# Designing a minibinder against a YpoC-like domain-containing protein

The target was a YpoC-like domain-containing protein from Cytobacillus firmus.

Target sequence: MAVNQESLFAYQPLPPFLYEAAFYAGIPAVRPWENNANYIPVLFDEWAGQKNLLGMHFTNRDRKAALDPMKVSLGLFLQMLYWTNGKPVNLLSDSGELSIKPVNSKERLDFIFARPAFYHSYIQLSELIAEMEKQYMRMLALEKMKKKR

Starting binder sequence: MKFDPSFFEELDAFLDEVLKNSADNKELRKMAKELRKISKKLKKLIKKAEKNPSKKLKKEVDKLKLIVIFMYQQLKFLAIISKSQ

Structure prediction before any mutation:
């Protein structure tokens, strides 16, 4: 079968790490982790939508419907985490080596990976993302102060 | 990233592990089998392009590299989640 760009994008993975794929394949493309101020706010906006959807599913006690939004949201968090540190997402790396991260993020992520459709996992992920946003905003403020000097 | 013999050996080992650990997950098994098929196609195309370099072959190799890496990343992510369930 001949493969073209349209066929590649018709594949619907959760989450989409397309920027990382181009980078690791050695293909020139945008690198959001090198210009994260233009990309990370989009990730937080997408999370807001997923949070609303998840809130509804868990209110209805529908764990099956929550599974895919939880997978999408985990991908959003990983991108927030790694891109804030100036790095592409790398699922084989030890996220514990990242300098800008929520407290105990590796253990908390492992808990969520173990039971992604559980309400408590949704709460933990919500807390991780809120903590990640605070750390990201702190990093931006410090960079802004450096530029004014 | 280099697409050398060690890359393909590591990918094949990962795919074997996914197939061993995902007996009850038809979707994950389907992805692993498809990735192995495309990975073999990429390996052959790289050798062909090394013997007879051309602009057309380079573009085809780059397409397959992107697909293989993208599917590899997706399979890693889904395998981590599936193992824990």
């Amino acid at each position: 079968m001949a493969v073209n760009q349209e066929s590649l994008f018709a594949y619907q993975p959760l989450p989409p790490f397309l920027y990382e794929a181009a980078f690791y394949a050695g293909i020139p493309a945008v690198r959001p982790w090198e210009n994260n101020a233009n990309y990370i706010p989009v990730l937080f906006d997408e999370w807001a939508g997923q949070k609303n959807l998840l809130g509804m599913h868990f209110t209805n006690r529908d764990r099956k419907a929550a599974l895919d939004p939880m997978k999408v949201s985990l991908g959003l968090f990983l991108q927030m985490l790694y891109w804030t540190n100036g790095k592409p997402v790398n699922l084989l790396s030890d996220s514990g080596e990242l300098s800008i991260k929520p407290v105990n993020s590796k253990e908390r992520l492992d808990f969520i990976f173990a039971r992604p459709a559980f309400y408590h996992s949704y709460i933990q992920l919500s807390e991780l993302i809120a903590e990640m946003e605070k750390q990201y905003m702190r990093m931006l403020a410090l960079e802004k102060m450096k530029k004014k000097r | 990233m280099k697409f050398d013999p060690s890359f393909f050996e590591e990918l094949d080992a990962f795919l074997d592990e996914v197939l061993k650990n995902s007996a009850d997950n038809k979707e994950l098994r389907k992805m692993a089998k498809e990735l192995r098929k495309i990975s073999k196609k990429l390996k052959k195309l790289i050798k062909k392009a090394e013997k007879n370099p051309s602009k057309k072959l380079k573009k085809e190799v780059d397409k397959l590299k992107l697909i293989v890496i993208f599917m590899y990343q997706q399979l890693k992510f889904l395998a981590i989640i599936s193992k824990s369930q």

All structures and binding outcomes here were computed by a model, not measured.

## 1. p.Asp62Ala

Binder Asp62, in helix 3, rested against target Ile27. Summary for p.Asp62Ala: a predicted improvement, and the variant became the current lead.

Alanine kept the Ile27 contact. Further along, binder Gln73 left target Glu20 and Ala21 and hydrogen-bonded to the backbone of target Val89 and Leu91. Binder Met1 gained target Leu92, while binder Phe3 lost target Ala25. The benefit may have come from removing a charge beside a hydrophobic side chain, from the new hydrogen bonds, or both.

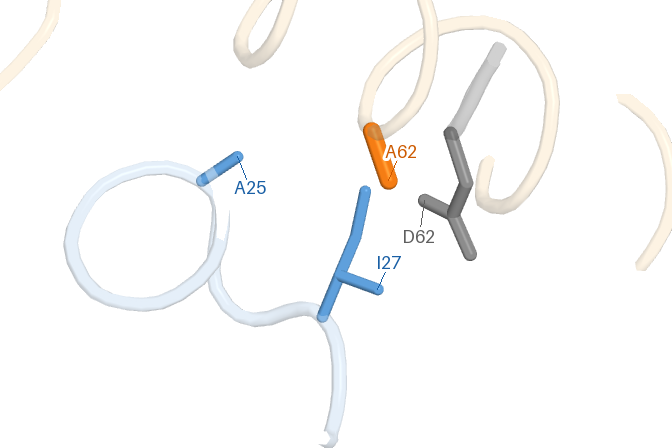
The p.Asp62Ala change, with the old side chain in gray, the new one in orange, and target Ala25 and Ile27 in blue. The close-ups each come from a single predicted structure, whose polar contacts are dashed; the discussion ignores those that don't recur across predictions.

## 2. p.Ile81Val

Binder Ile81, late in helix 3, touched target Lys71, Leu74, Phe113 and Pro116. What p.Ile81Val did, basically, was reduce predicted binding, so the current lead stayed.

Valine, one carbon smaller, no longer reached target Leu74 but kept the other neighbours. Looser hydrophobic packing was the likely cost.

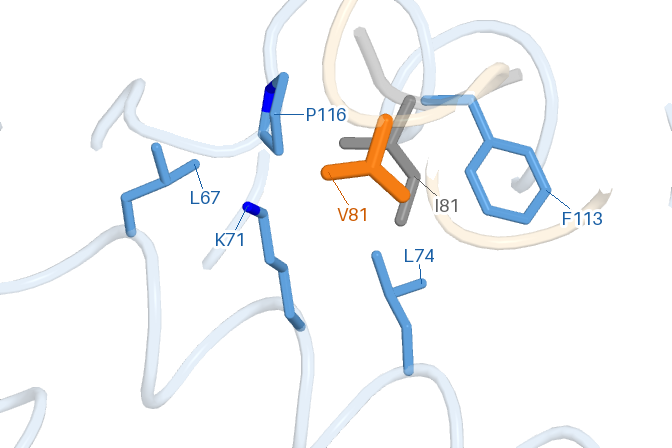
The p.Ile81Val change with target Leu67, Lys71, Leu74, Phe113 and Pro116.

## 3. p.Ile80Leu

Binder Ile80, in helix 3, lay against target Phe113. For predicted binding, p.Ile80Leu versus the current lead was about a tie, and the change was not kept.

Leucine met the same ring, suggesting that either branching pattern could supply the nonpolar surface needed there.

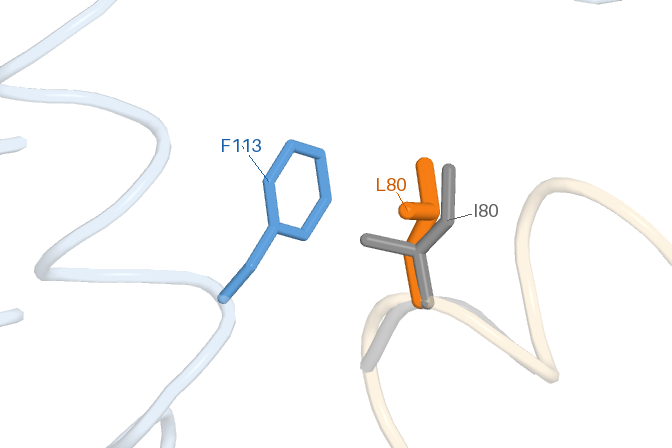
The p.Ile80Leu change beside target Phe113.

## 4. p.Ile69Thr

Binder Ile69, midway along helix 3, sat against target Ala21, Tyr24 and Ala25. Summary for p.Ile69Thr: a large predicted setback, so isoleucine stayed.

Threonine held on to target Ala21 and Tyr24 but lost Ala25. Binder Met1, Ala62 and Lys65 also lost target Leu92, Ile27 and Ala25, respectively. New contacts, including a backbone hydrogen bond between binder Met1 and target Tyr24, evidently did not compensate. A smaller side chain bearing a hydroxyl probably covered this nonpolar patch poorly.

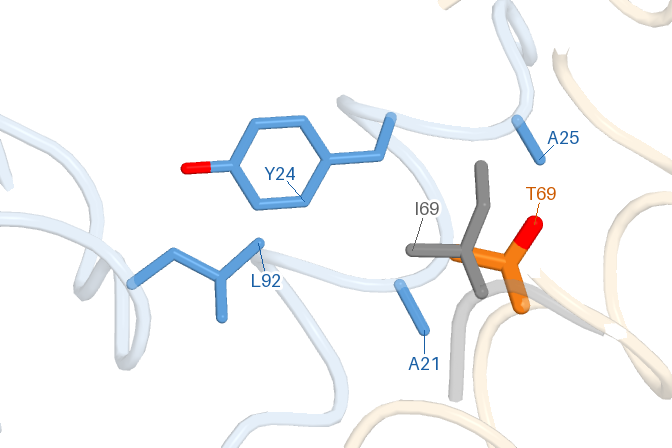
The p.Ile69Thr change with target Ala21, Tyr24, Ala25 and Leu92.

## 5. p.Ser84Ile

Binder Ser84, in the C-terminal loop, touched target Ala114. What p.Ser84Ile did, basically, was leave predicted binding about as it was, and it was not carried forward.

Isoleucine found no lasting partner, while binder Lys83 took over the Ala114 contact. That exchange may have left little net difference.

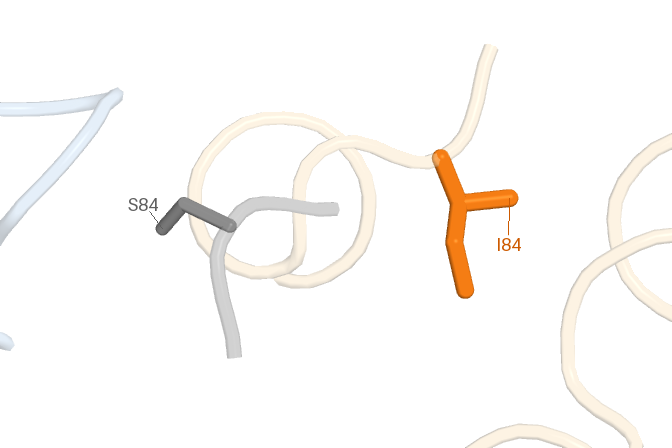
The p.Ser84Ile change, with the old binder laid onto the new pose and no target residue near enough to draw.

## 6. p.Leu66Phe + p.Phe70His + p.Ile81Val + p.Lys83Arg

These changes all fell in binder helix 3. Leu66 had touched target Ala21, Ala22 and Ile27, and Phe70 had touched target Leu8, Pro15, Phe17, Leu18 and Ala21. Binder Ile81 had met target Lys71, Leu74, Phe113 and Pro116, while binder Lys83 had no regular partner. This variant versus the current lead, in predicted binding: advantage to the variant, and all four changes were carried forward.

Binder Phe66 kept the old neighbours and added target Phe9. Binder His70 lay against target Pro13, Leu14, Leu18 and Ala21 and hydrogen-bonded to the backbone of Leu14 and Pro16. Binder Val81 touched only target Lys71 and Phe113, and binder Arg83 remained unengaged.

Histidine can both pack and satisfy a loop's exposed backbone, and a larger residue at 66 can bury more surface. Since p.Ile81Val alone had been unfavorable, the others plausibly outweighed it, but none of them was tested separately.

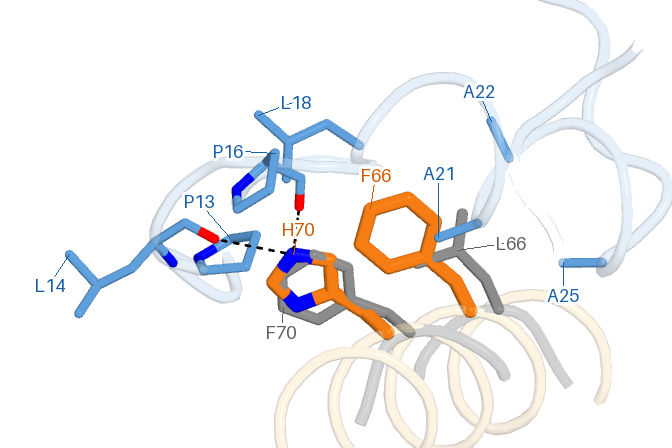
The p.Leu66Phe + p.Phe70His changes with target Pro13, Leu14, Pro16, Leu18, Ala21 and Ala22.

## 7. p.Phe66Gln + p.Ile67Val + p.Ile69Leu + p.Val81Phe

In binder helix 3, Phe66 had covered target Phe9, Ala21, Ala22 and Ile27; Ile67, target Tyr11; Ile69, target Ala21, Tyr24 and Ala25; and Val81, target Lys71 and Phe113. Summary for this combination: a large setback in modelled binding, and it was dropped.

The binder moved on the target. Its Gln66 and Val67 only grazed target Tyr24, and its Leu69 hardly reached target Leu92. Binder Phe81 found target Met70, Lys71, Leu74 and Pro116, but binder Ala62 and Lys65 lost their partners. Losing the hydrophobic packing around target Ala21 probably mattered most, though no single change could be blamed.

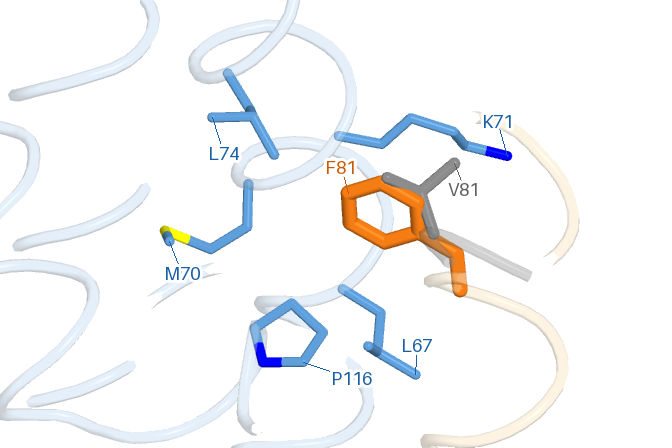
The p.Val81Phe change with target Met70, Lys71, Leu74 and Pro116, the old binder laid onto the new pose.

## 8. p.Gln74Met

Binder Gln74, in helix 3, hydrogen-bonded to the backbone of target Leu14, Pro15 and Pro16. What p.Gln74Met did, basically, was boost predicted binding, making this variant the current lead.

Methionine gave up those bonds and settled against target Pro16 and Phe17. Binder His70 also gained target Phe17, and binder Val81 gained target Pro116. Hydrogen bonds at an interface must repay the cost of shedding water, so a flexible nonpolar side chain against these rings may have been the better trade.

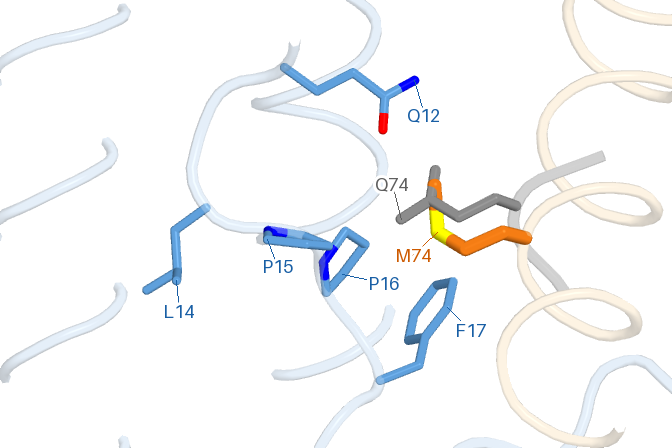
The p.Gln74Met change with target Leu14, Pro15, Pro16 and Phe17.

## 9. p.Gln73Phe

Binder Gln73, in helix 3, hydrogen-bonded to the backbone of target Val89 and Leu91 and touched Asn90 and Leu92. For computed binding, p.Gln73Phe versus the current lead: advantage to the lead, which was retained.

Phenylalanine contacted target Phe17, Tyr24, Asn90, Leu91 and Leu92, and the binder repositioned, with its His70 bonding to target Tyr11. The phenyl ring could not replace glutamine's bonds to the backbone, which apparently were worth more here than extra packing.

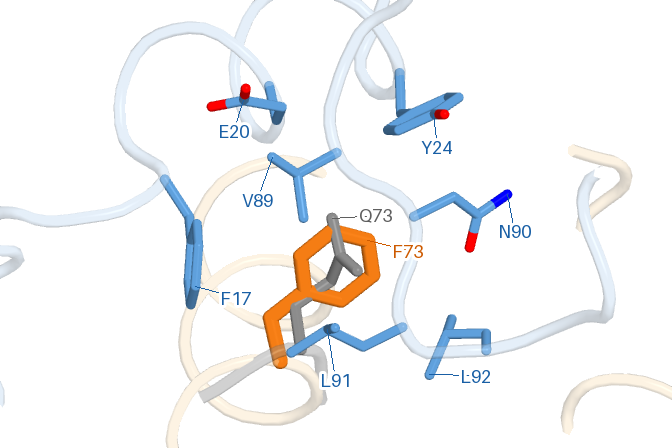
The p.Gln73Phe change with target Phe17, Tyr24 and Val89 through Leu92.

## 10. p.Phe77Leu

Binder Phe77, in helix 3, nestled among target Phe17, Lys71, Leu74, Gly75, Leu78 and Leu91. Summary for p.Phe77Leu: a large predicted setback, and phenylalanine stayed.

Leucine reached only target Phe17. The pose altered, separating binder His70 from target Ala21 and binder Val81 from target Phe113. Hydrophobicity alone seemed insufficient: this pocket probably needed the size and flat shape of the ring.

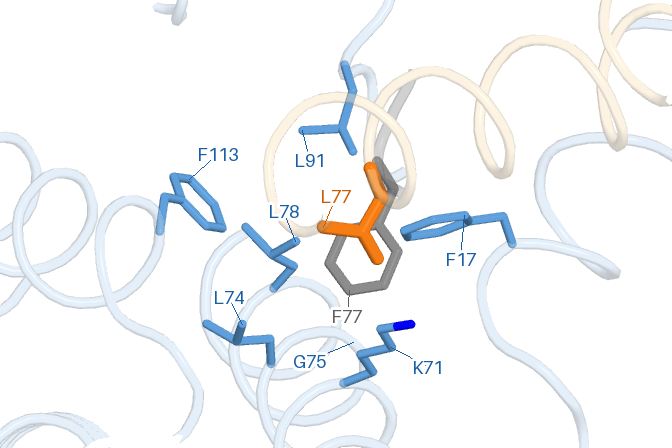
The p.Phe77Leu change with target Phe17, Lys71, Leu74, Gly75, Leu78 and Leu91.

## 11. p.Ala62Lys

Binder Ala62, in helix 3, touched target Ile27. What p.Ala62Lys did, basically, was leave expected binding roughly unchanged, so alanine remained.

Lysine touched target Gly26 and Ile27 and hydrogen-bonded to the Gly26 backbone. The position thus had room for a long, positive side chain, but the cost of ordering and desolvating it may have cancelled the new bond.

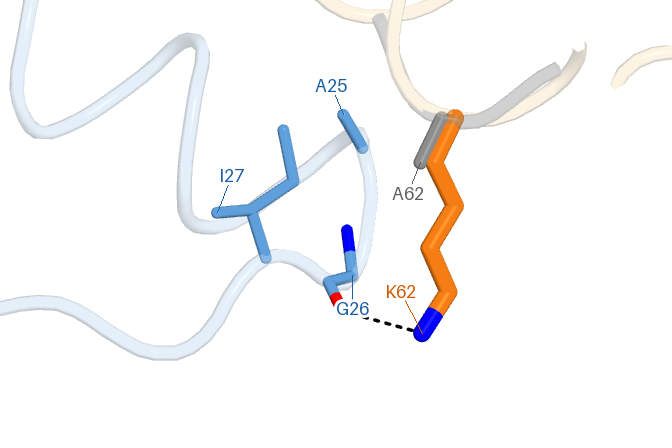
The p.Ala62Lys change with target Ala25, Gly26 and Ile27.

## 12. p.Glu27Asn + p.Glu34Ser + p.Gln73Glu + p.Ile80Val

In binder helix 2, Glu27 had no consistent contact and Glu34 just brushed target Met1. In helix 3, Gln73 bonded to the backbone of target Val89 and Leu91, and Ile80 met target Phe113. This variant versus the current lead, in predicted binding: a large advantage to the lead, and nothing was kept.

The variant could not be placed reliably on the target, so its contacts were unknown. One suspect was binder Glu73, whose carboxylate cannot donate hydrogen bonds as glutamine's amide does, but that change was not isolated.

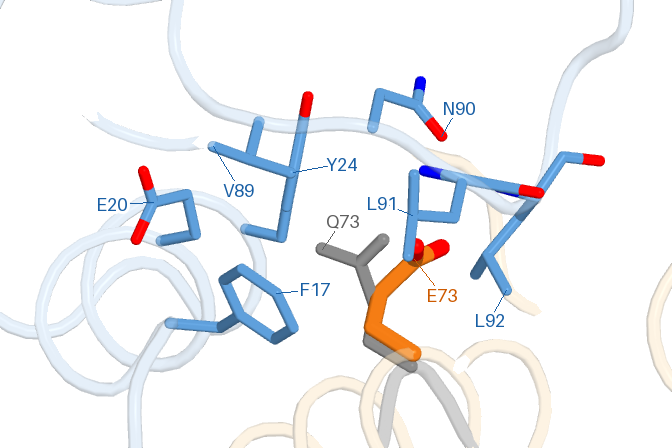
The p.Gln73Glu change with target Glu20 and Val89 through Leu92, the variant laid onto the earlier design's pose.

## 13. p.Met31Val + p.Gln73Phe + p.Met74Trp + p.Gln85Trp

Binder Met31, in helix 2, had touched target Leu8. In helix 3, Gln73 had bonded to target Val89 and Leu91, and Met74 had rested on target Pro16 and Phe17. The binder's terminal Gln85 had skimmed target Ala114. Summary for this set: a large computed setback, and it was discarded.

The binder sat differently, with its Val31 on target Tyr11 and its Phe73 on target Phe17, Glu20, Tyr24 and Leu91. Binder Trp74 spread across target Tyr11, Pro15, Pro16, Phe17, Lys71 and Val72, while binder Trp85 stayed marginal. Binder Glu27 formed a salt bridge with target Lys71 but also approached the like-charged Asp68.

The bulky rings may have displaced the helix, since binder Met1, Ala62 and Lys65 lost contacts. The hydrogen bonds at 73 were gone too, as they had been with p.Gln73Phe alone.

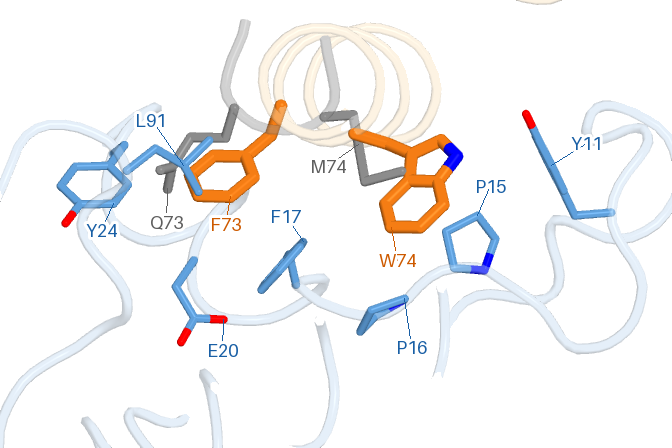
The p.Gln73Phe + p.Met74Trp changes with target Tyr11, Pro15, Pro16, Phe17, Glu20, Tyr24 and Leu91.

## 14. p.Leu45Ala

Binder Leu45, in helix 2, had no persistent contact with the target. What p.Leu45Ala did, basically, was leave modelled binding much as it was, and it was not adopted.

Alanine was likewise unengaged, which probably explained the indifference.

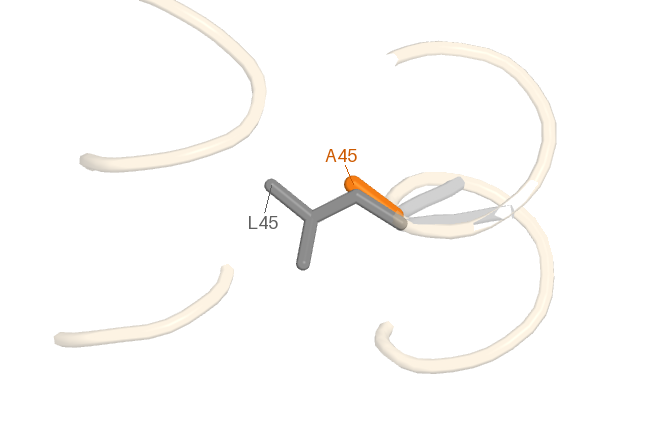
The p.Leu45Ala change, with no target residue close enough to show.

## 15. p.Ala62Glu + p.Phe66Asn + p.Met71Phe + p.Lys76Asn

Along binder helix 3, Ala62 had touched target Ile27; Phe66, target Ala21, Ala22 and Ile27; and Lys76, target Leu91. Binder Met71 had no stable partner. This variant versus the current lead, in predicted binding: advantage to the lead by a wide margin, so it stood.

No trustworthy pose emerged from which to read contacts. Putting an acid and a small amide beside the nonpolar patch around target Ile27 was a plausible cause, although the other changes could have contributed.

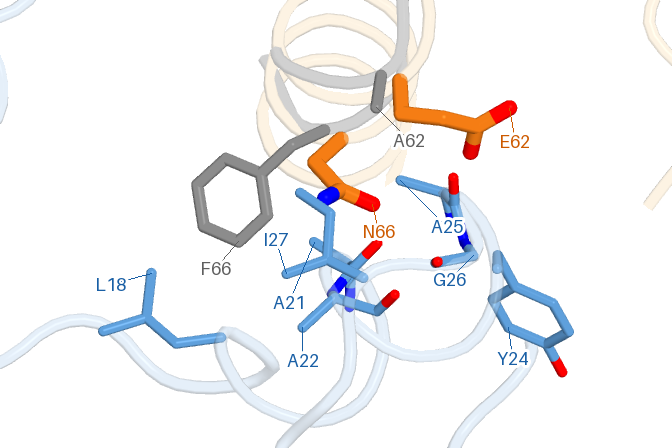
The p.Ala62Glu + p.Phe66Asn changes with target Ala21, Ala22 and Ile27, the variant laid onto the earlier design's pose.

## 16. p.Phe3Leu + p.Ile38Leu + p.Ile67Thr + p.Gln73His

Binder Phe3, in the N-terminal loop, had glanced off target Tyr24, and binder Ile38, in helix 2, off target Met1. In helix 3, Ile67 had no lasting contact, while Gln73 bonded to the backbone of target Val89 and Leu91. Summary for these changes: a predicted setback, and none was kept.

Binder Leu3, Leu38 and Thr67 made no sustained contacts. Binder His73 touched target Tyr24, Asn90, Leu91 and Leu92, keeping the Leu91 hydrogen bond but not the Val89 one. Histidine may have been only a partial substitute for glutamine, though its effect could not be separated from the rest.

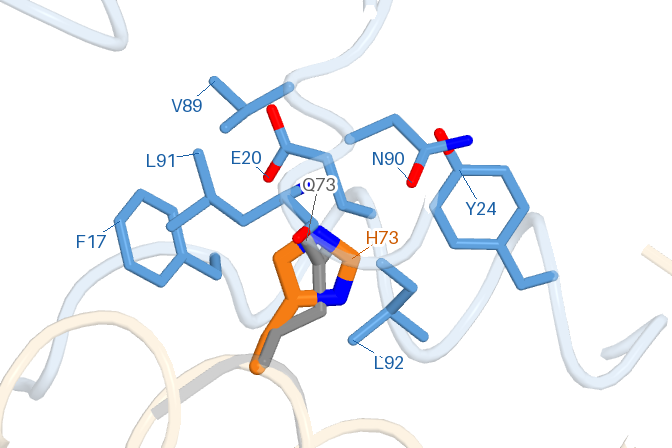
The p.Gln73His change with target Tyr24 and Val89 through Leu92.

## The final design and what the target wants

The best design was variant 8, carrying p.Asp62Ala + p.Leu66Phe + p.Phe70His + p.Gln74Met + p.Ile81Val + p.Lys83Arg. Its predicted binding was far better than the starting binder's, and its interface was modelled with confidence.

Final binder sequence: MKFDPSFFEELDAFLDEVLKNSADNKELRKMAKELRKISKKLKKLIKKAEKNPSKKLKKEVAKLKFIVIHMYQMLKFLAIVSRSQ

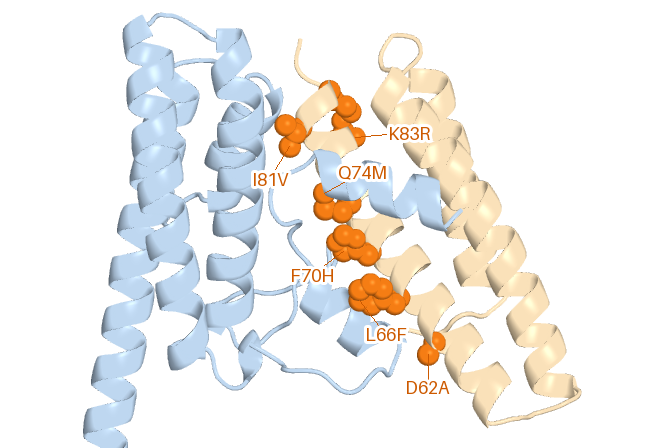
The final complex, with the target in pale blue, the binder in pale orange, and side chains that differ from the start as orange spheres.

The predictions favored an interface carried by binder helix 3. The clearest requirements were a large aromatic at 77, in the pocket lined by target Phe17, Leu74, Leu78 and Leu91, and a hydrophobe such as isoleucine at 69, over target Ala21, Tyr24 and Ala25. Glutamine was preferred at binder position 73, bonding to the backbone of target Val89 and Leu91, whereas methionine was preferred at 74, against target Pro16 and Phe17.

Binder Phe66 and His70 were favored as part of a group, supplying nonpolar cover and a backbone hydrogen bond. Position 62 accepted alanine or lysine, and 80 accepted isoleucine or leucine. At 81, isoleucine beat valine when compared alone, even though valine was carried along.

The predictions argued against shrinking the binder's side chain at 77, making 69 polar, giving up the hydrogen bonds at 73, or placing an acid at 62. Less certainly, because they came only in combinations, polar amides at 66 and tryptophan at 74 also looked best avoided.